# Swaps in an antibody Fv against a tRNA sulfurtransferase THUMP domain

The target is the THUMP domain of tRNA sulfurtransferase from *Aliivibrio salmonicida*.

Target sequence: NQVLTAVTHTPGIHHTLEVKQTAFADMHDIYEQCLEMNREIIEGKTFCVRVKRRGTHPFTSIELERYVGGGLNQAVESAKVKLKNPDVTVKFEVENEKLNLVIAR

Starting Fv, numbered sequentially along each chain: VH: DVKLVESGGGLVKPGGSLKLSCAASGFTFSKYDMSWVRQTPEKRLEWVAIIIVIGNETYYSDSVKGRFTISRDNAKNTLYLQMSSLKSEDTAMYYCTRLGDDYVSFGYMAYWGQGTSVTVSS VL: DIQMTQSPASLSASVGETVTITCRASGNILKNLAWYQQKQGKSPQLLVYNAKNLADGVPSRFSGSGSGTQYSLKINSLQPEDFGSYYCQHYASLPLTFGGGTKLEIK

Folding the sequences together gives this model.
């Protein structure tokens, strides 16, 4: 496991984020890692899942977002999925074989 | 009260085309993911297609990919299924469904219409 | 693709009995499972969502349970209106797939 600083691109502004970079086997493994990192943050709140994906995978970004979102919703009973204006946006990136989990500040 | 009414079914020969409609009422149509599910003569339920609100993206079962097109007209509160290159295994009762409103995963079929029958036979 | 194996395929029971129908998923569906009831000549209707939550208007004699790959629908004290067919369905990933169904008949 590594903590990395990543550069994100917003038109006109470059932003940096702290991420935990790990390997993953499949969507279920990504879900488990997201749950570990985000359980406390989403408790009692509304959330959505947003994925940025680079490379070729056996899943689309929406498929991964829905798998992870559905899993988090079930695992954290006090949390609720809300696609527009949620309290928390759970973000992560999948780049080839690497998973970048955004560290909450 | 949510109401879904399918129409457009009928008898068609293999290779033919048919367009199903589903008139929706009793809810804000544009807010909900919608799906088509079919029930074969053997009473198996098979998911056919889904159209999700975000981006109006569409997804299809492998058995219908390239032959069927799901679409919606939010101004008319109507869901459609354009079917082409029909095969005998497409014979089924076709149900219009509204998915749940919690938007988790791809959802369950919270409401079902009465169905419209499609028979593909020579 | 996740396949749903539903058992039994048919079941005969008397009014007042308790029955259990099971579904097994070929991969973890994270409790993203629904149960539907279909009475003869009618459309399916939602009974249970998220494995254990009863849909509006469903009597409390119905209960769903399970996690991971194994799920059950229990019907306590069967009533005459409970006879018909039951289907499970997962929605954790695409494709959405249904179990083969269970026909519950009066004995």
């Amino acid at each position: 496991n590594q903590v990395l600083t990543a550069v994100t691109h917003t038109p006109g502004i470059h932003h940096t984020l702290e991420v935990k970079q790990t390997a993953f086997a499949d969507m279920h493994d990504i879900y488990e890692q997201c749950l570990e990192m985000n359980r406390e943050i989403i408790e009692g709140k509304t959330f959505c899942v947003r994925v940025k994906r680079r490379g070729t995978h056996p899943f689309t970004s929406i498929e991964l977002e829905r798998y992870v979102g559905g899993g988090l919703n079930q695992a954290v009973e006090s949390a609720k999925v809300k696609l527009k204006n949620p309290d928390v946006t759970v973000k992560f990136e999948v780049e080839n074989e690497k998973l970048n989990l955004v560290i909450a500040r | 009260d949510v109401k879904l009414v399918e129409s457009g079914g009928g008898l068609v020969k293999p290779g033919g085309s048919l367009k199903l409609s589903c008139a929706a009422s009793g809810f804000t149509f544009s807010k909900y993911d919608m799906s088509w599910v079919r029930q074969t003569p053997e009473k198996r339920l098979e998911w056919v297609a889904i159209i999700i609100v975000i981006g109006n993206e569409t997804y299809y079962s492998d058995s219908v990919k390239g032959r069927f097109t799901i679409s919606r007209d939010n101004a008319k509160n109507t869901l459609y299924l354009q079917m082409s290159s029909l095969k005998s295994e497409d014979t089924a009762m076709y149900y219009c469904t509204r998915l749940g409103d919690d938007y988790v995963s791809f959802g369950y079929m919270a409401y079902w219409g009465q169905g419209t029958s499609v028979t593909v036979s020579s | 693709d996740i396949q749903m194996t539903q058992s039994p395929a048919s079941l005969s029971a008397s009014v007042g009995e308790t029955v259990t129908i099971t579904c097994r998923a070929s991969g973890n569906i994270l409790k993203n499972l629904a149960w539907y009831q279909q009475k003869q000549g009618k459309s399916p209707q939602l009974l249970v969502y998220n494995a254990k939550n009863l849909a509006d208007g469903v009597p409390s004699r119905f209960s769903g349970s399970g996690s991971g790959t194994q799920y059950s629908l229990k019907i306590n004290s069967l009533q005459p209106e409970d006879f018909g067919s039951y289907y499970c369905q997962h929605y954790a990933s695409l494709p959405l797939t249904f179990g083969g169904g269970t026909k519950l008949e009066i004995k």

Every structure and binding outcome here is a computed prediction, and nothing has been measured.

## VL S93W

Does the VL S93W design retain less affinity than the starting Fv? Yes, it is predicted to retain far less. VL Ser93 only grazes target Met27 and Tyr67, and with tryptophan no reliable binding pose emerges. The bulky ring may not fit here.

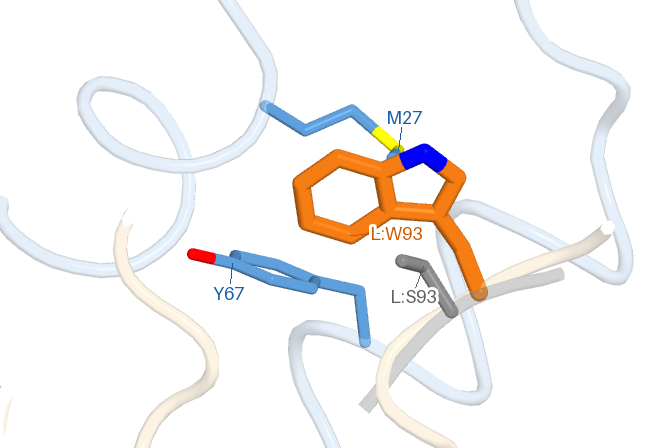
VL S93W, with the old side chain gray, the new one orange, and target Met27 and Tyr67 blue. Throughout, dashed lines are the polar contacts of just the one model drawn; a bond that most other predictions lack is treated as absent in the text.

## VH I52E + F106R

Is VH I52E + F106R bad news for binding? Yes, predicted binding suffers badly. VH Ile52 rests on target Ile62, and VH Phe106 on Ile62, Glu63 and Arg66. With both charged, the Fv has no convincing placement. Lost hydrophobic packing is a plausible cause, though this design cannot apportion the blame.

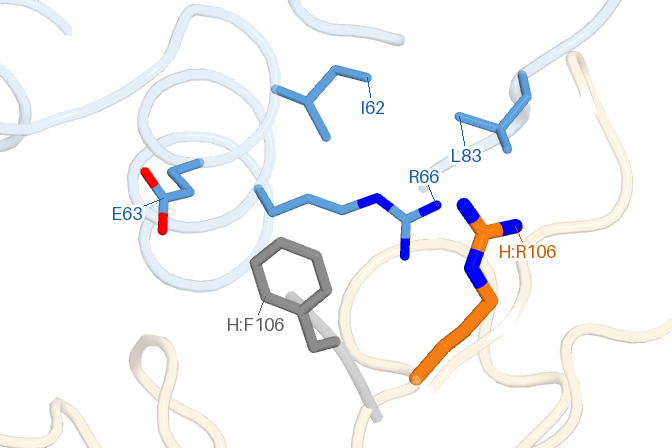
VH F106R laid onto the earlier pose, with target Ile62, Glu63, Arg66 and Leu83.

## VH D33E

Does VH D33E weaken or strengthen binding? It strengthens predicted binding, and this design becomes the current lead. Both acids form a salt bridge with target Arg66, so glutamate's extra reach may allow better geometry. The gain comes even though VH Glu57 loses its packing against target Ile62, as does VL Leu30 against His28.

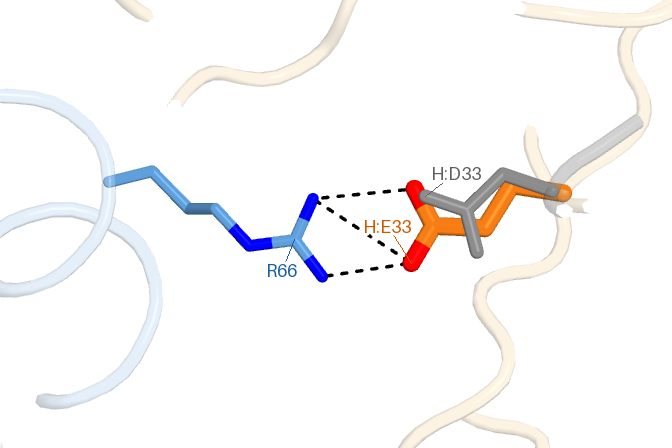
VH D33E beside target Arg66.

## VH V104S + VL I29V

What happens when the current lead carries VH V104S + VL I29V? Binding is expected to improve, and both swaps are kept. Like valine, VH Ser104 shares a backbone hydrogen bond with target Gly70 and lies against Asn73 and Val81. It also adds a hydrogen bond to Asn73, while packing against Gly70 passes to VL Asn32.

VL residue 29 makes no lasting target contact either way. The new hydroxyl is a tempting explanation, but neither swap is tested alone.

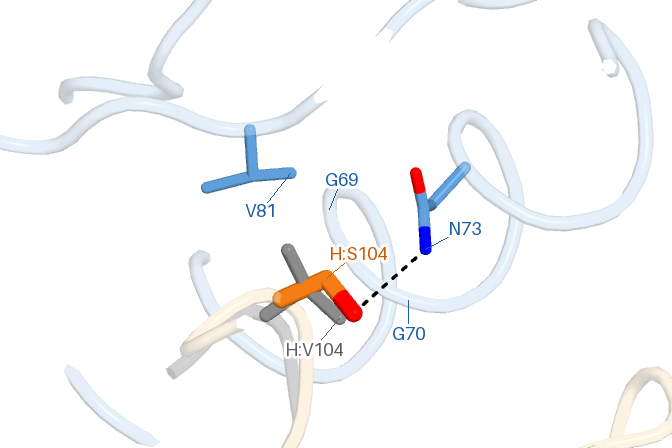
VH V104S among target Gly69, Gly70, Asn73 and Val81.

## VH I54E + S105G

Is VH I54E + S105G a good or bad idea? A good one: predicted affinity rises, and both swaps join the current lead. VH Glu54 keeps isoleucine's contact with target Leu83 and adds salt bridges to Arg50 and Arg66, which may outweigh repulsion from nearby Glu65.

VH Gly105 preserves the backbone hydrogen bond to target Arg66. VH Ser104 trades its Gly70 bond for one to Gln74, and VH Tyr103 takes over its Val81 contact. Neither swap can claim the gain alone.

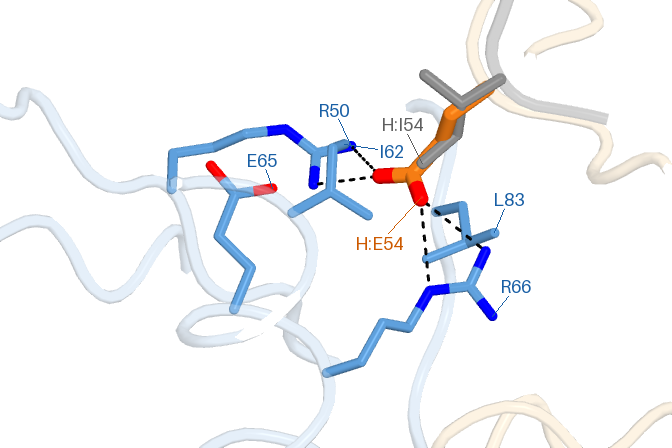
VH I54E with target Arg50, Ile62, Glu65, Arg66 and Leu83.

## VH F106R

Does the VH F106R design hold less affinity than the current lead? Yes, its computed affinity is far lower. Phenylalanine covers target Ile62, Glu63 and Arg66, whereas arginine leaves no dependable pose. It probably sacrifices the ring's packing while bringing positive charge close to Arg66.

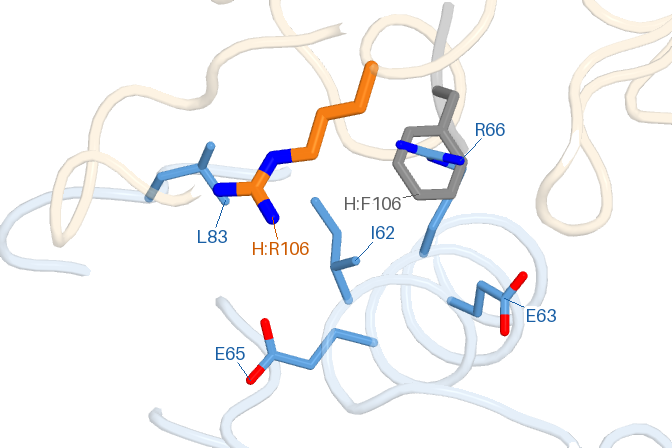
VH F106R with target Ile62, Glu63, Glu65, Arg66 and Leu83.

## VL L30A

Does VL L30A spell trouble for binding? Yes, modelled binding falls sharply. Leucine nestles against target Tyr31, Tyr67 and Gly71, while alanine merely brushes Gly70, Gly71 and Gln74. A methyl group seems too short to reach the tyrosines, and a new hydrogen bond from VL Asn28 to target His28 does not compensate.

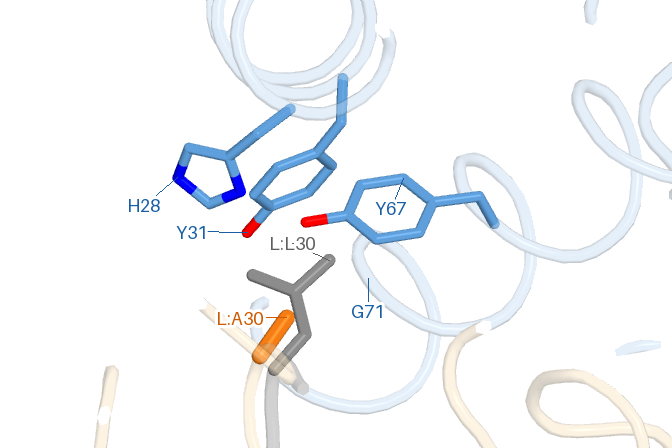
VL L30A near target His28, Tyr31, Tyr67 and Gly71.

## VH V53M + G105E

Does VH V53M + G105E loosen or tighten binding? It is predicted to loosen it greatly. VH Val53 scarcely reaches target Leu83, and VH Gly105 bonds to Arg66 through its backbone. After the swaps, no credible pose remains. Glutamate may crowd the target helix, but methionine could also be responsible.

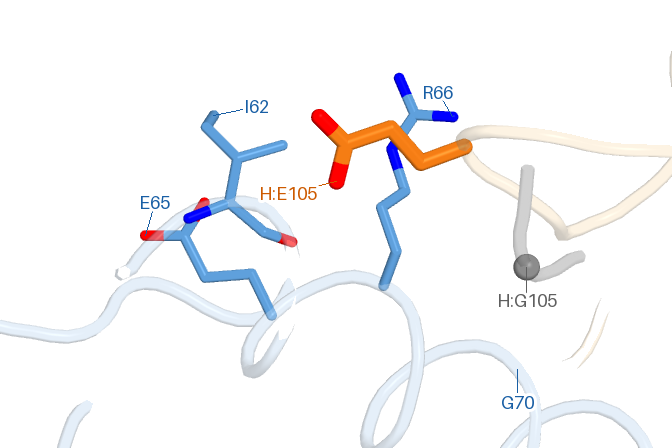
VH G105E laid onto the earlier pose, with target Ile62, Glu65, Arg66 and Gly70.

## VH E54V + F106E

What becomes of binding with VH E54V + F106E? It is expected to deteriorate severely. The Fv cannot be placed reliably, so the old contacts are the only guide. Valine cannot form VH Glu54's salt bridges to target Arg50 and Arg66, and replacing VH Phe106 would put an acid near target Glu63. Either could hurt.

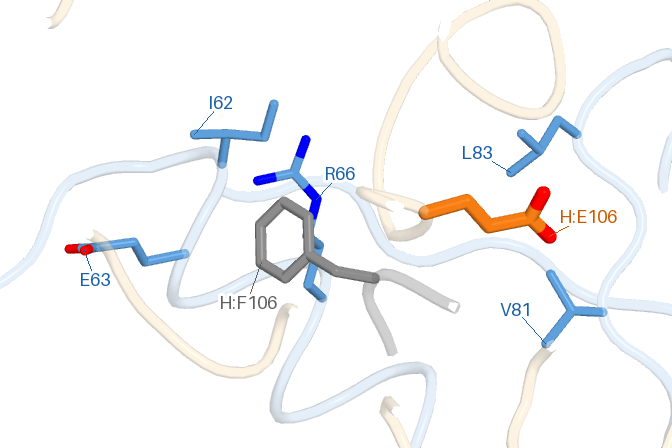
VH F106E with target Ile62, Glu63, Arg66, Val81 and Leu83.

## VH E33Y

Is VH E33Y a good or bad move? A bad one: predicted binding drops steeply. The salt bridge to target Arg66 becomes a hydrogen bond, and VH Glu54 loses its bridges to Arg50 and Arg66 too. The large neutral ring apparently disturbs the whole charged network.

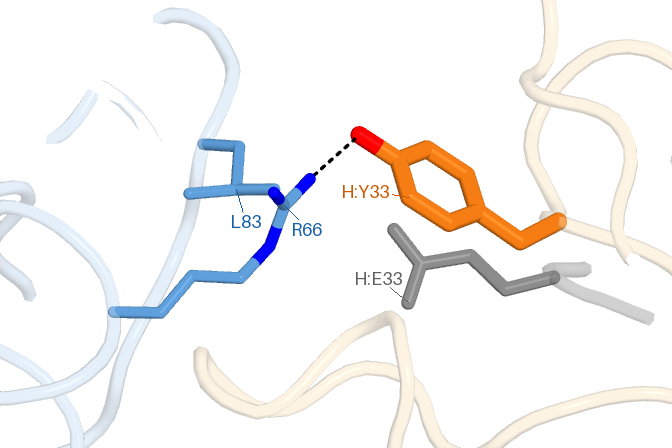
VH E33Y beside target Arg66 and Leu83.

## VH S104A + VL L30R

Does VH S104A + VL L30R leave less affinity than the current lead has? Yes, predicted affinity is lower. VH Ala104 touches target Asn73 but lacks serine's hydrogen bonds to Asn73 and Gln74, and VL Asn32 also loses its Gln74 bond.

VL Arg30 keeps leucine's packing partners, adding target His28 and a bond to the Tyr67 backbone. The lost hydrogen bonds may outweigh these additions, though the swaps are not separated.

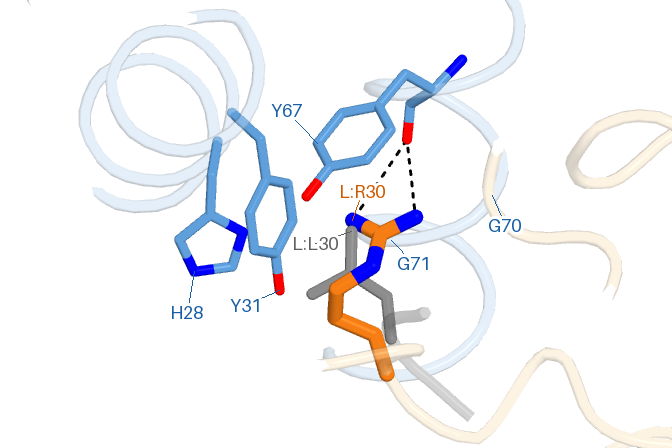
VL L30R among target His28, Tyr31, Tyr67, Gly70 and Gly71.

## VH G105S + VL L94I

Is VH G105S + VL L94I bad news? No, predicted binding is about the same, and the current lead stays. VH residue 105 bonds to target Arg66 through its backbone, which serine supplies as well as glycine. VL residue 94 only skims target Glu63 either way. Small contact gains and losses elsewhere appear to cancel.

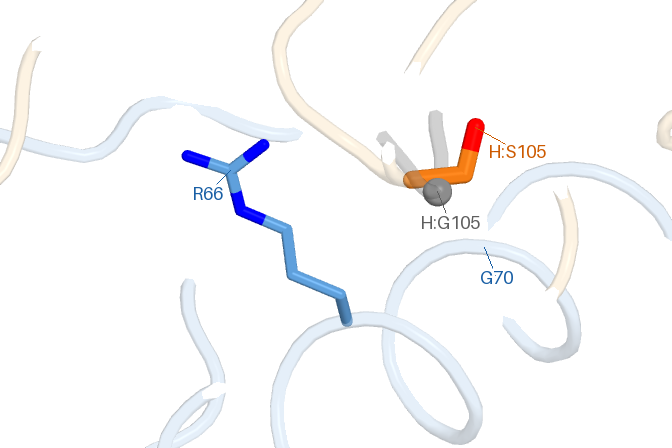
VH G105S beside target Arg66 and Gly70.

## VH S104T + VL L30G

How does binding fare with VH S104T + VL L30G? It is expected to become much weaker. VH Thr104 leans on target Gly70 without serine's bonds to Asn73 and Gln74. VL Gly30 makes a backbone bond to target Tyr67 but loses all of leucine's packing. This echoes VL L30A, although threonine may contribute.

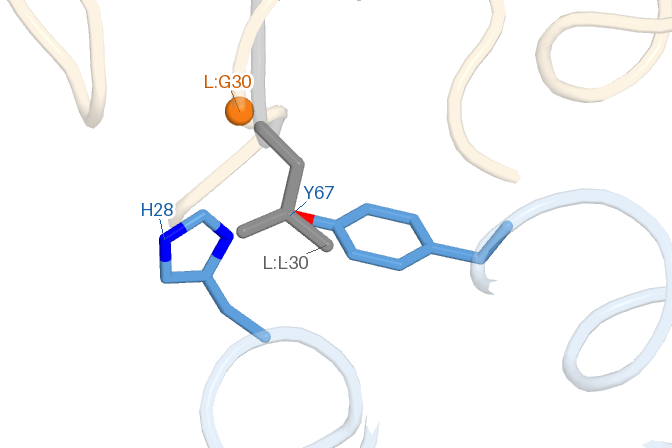
VL L30G with target His28 and Tyr67, the old binder laid onto the new pose.

## VL N32Y

Is VL N32Y a good or bad idea? A bad one: computed affinity falls a long way. Asparagine hydrogen-bonds to target Gln74 and the Gly70 backbone, while tyrosine bonds to the backbones of Tyr67 and Gly71. Despite some added contacts, VH Ser104 loses both its hydrogen bonds, suggesting that the ring displaces the neighboring loop.

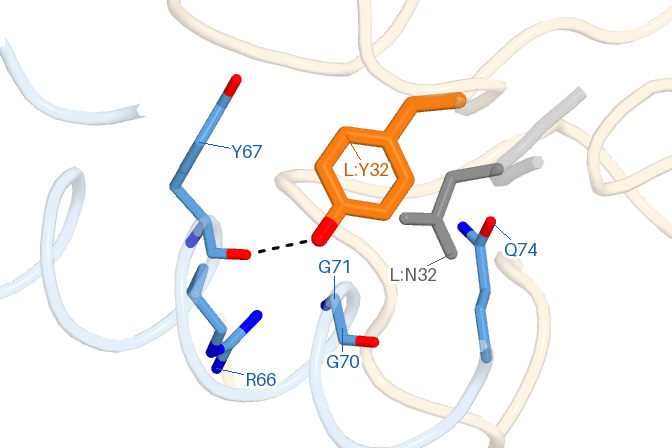
VL N32Y among target Arg66, Tyr67, Gly70, Gly71 and Gln74.

## VH Y103F + VL N32L

Does VH Y103F + VL N32L weaken or strengthen binding? Neither: predicted binding is roughly steady, and the pair is not kept. VH Phe103 holds on to target Leu83 but lets go of Val81. VL Leu32 sits against target Gly70 and Gln74, perhaps making up for asparagine's hydrogen bonds with packing.

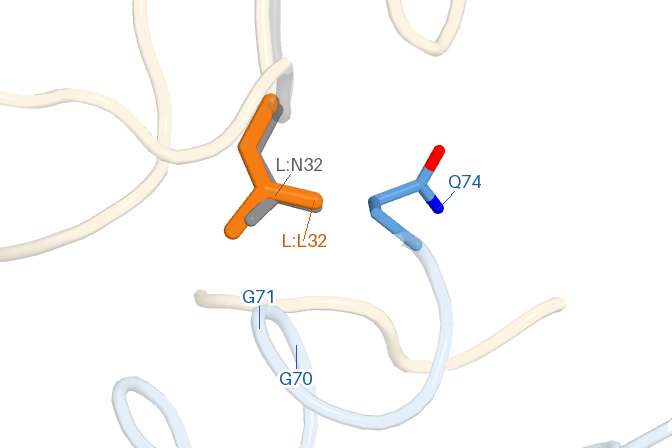
VL N32L in the paired design, with target Gly70, Gly71 and Gln74.

## VL N32L

What happens with VL N32L alone? Binding is expected to stay about level, so the current lead stands. Leucine again rests against target Gly70 and Gln74, while VH Ser104 and VL Asn50 lose their Gln74 bonds. Those bonds therefore look dispensable here, and size may matter more than polarity at VL position 32.

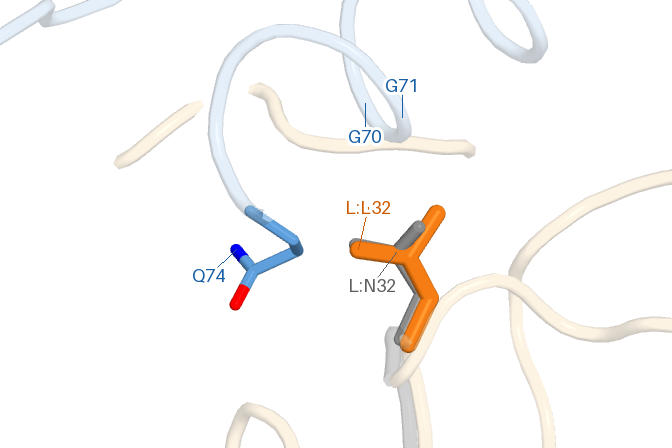
VL N32L alone, with target Gly70, Gly71 and Gln74.

## The final design and what the target wants

The best design carries VH D33E + I54E + V104S + S105G and VL I29V, and is predicted to bind far better than the start.

Final sequence: VH: DVKLVESGGGLVKPGGSLKLSCAASGFTFSKYEMSWVRQTPEKRLEWVAIIIVEGNETYYSDSVKGRFTISRDNAKNTLYLQMSSLKSEDTAMYYCTRLGDDYSGFGYMAYWGQGTSVTVSS VL: DIQMTQSPASLSASVGETVTITCRASGNVLKNLAWYQQKQGKSPQLLVYNAKNLADGVPSRFSGSGSGTQYSLKINSLQPEDFGSYYCQHYASLPLTFGGGTKLEIK

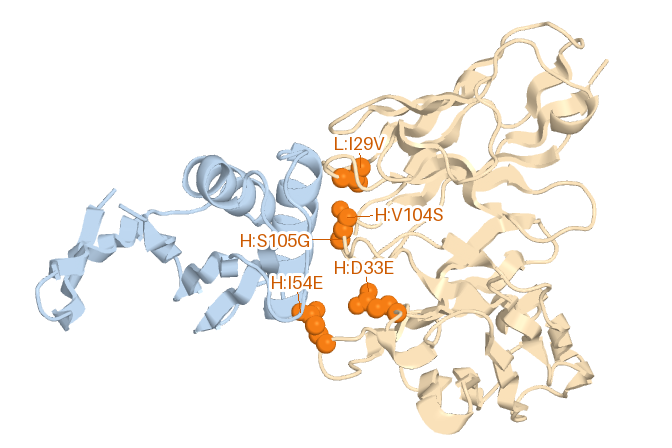
The whole final complex, with the target pale blue, the binder pale orange and side chains that differ from the start as orange spheres.

The predictions favor glutamates at VH 33 and 54, both pairing with target Arg66 and the latter also with Arg50. They also favor two hydrophobic anchors: VH Phe106, alongside VH Ile52, on target Ile62, and VL Leu30 against target Tyr31 and Tyr67.

Along the target helix, small residues fare well: serine at VH 104 near Asn73, and glycine or serine at VH 105. Either tyrosine or phenylalanine at VH 103 can cover target Leu83, and VL 32 accepts asparagine or leucine.

The predictions argue against putting a charge at VH 106, shrinking VL Leu30, or introducing bulky aromatic rings at VH 33, VL 32 or VL 93.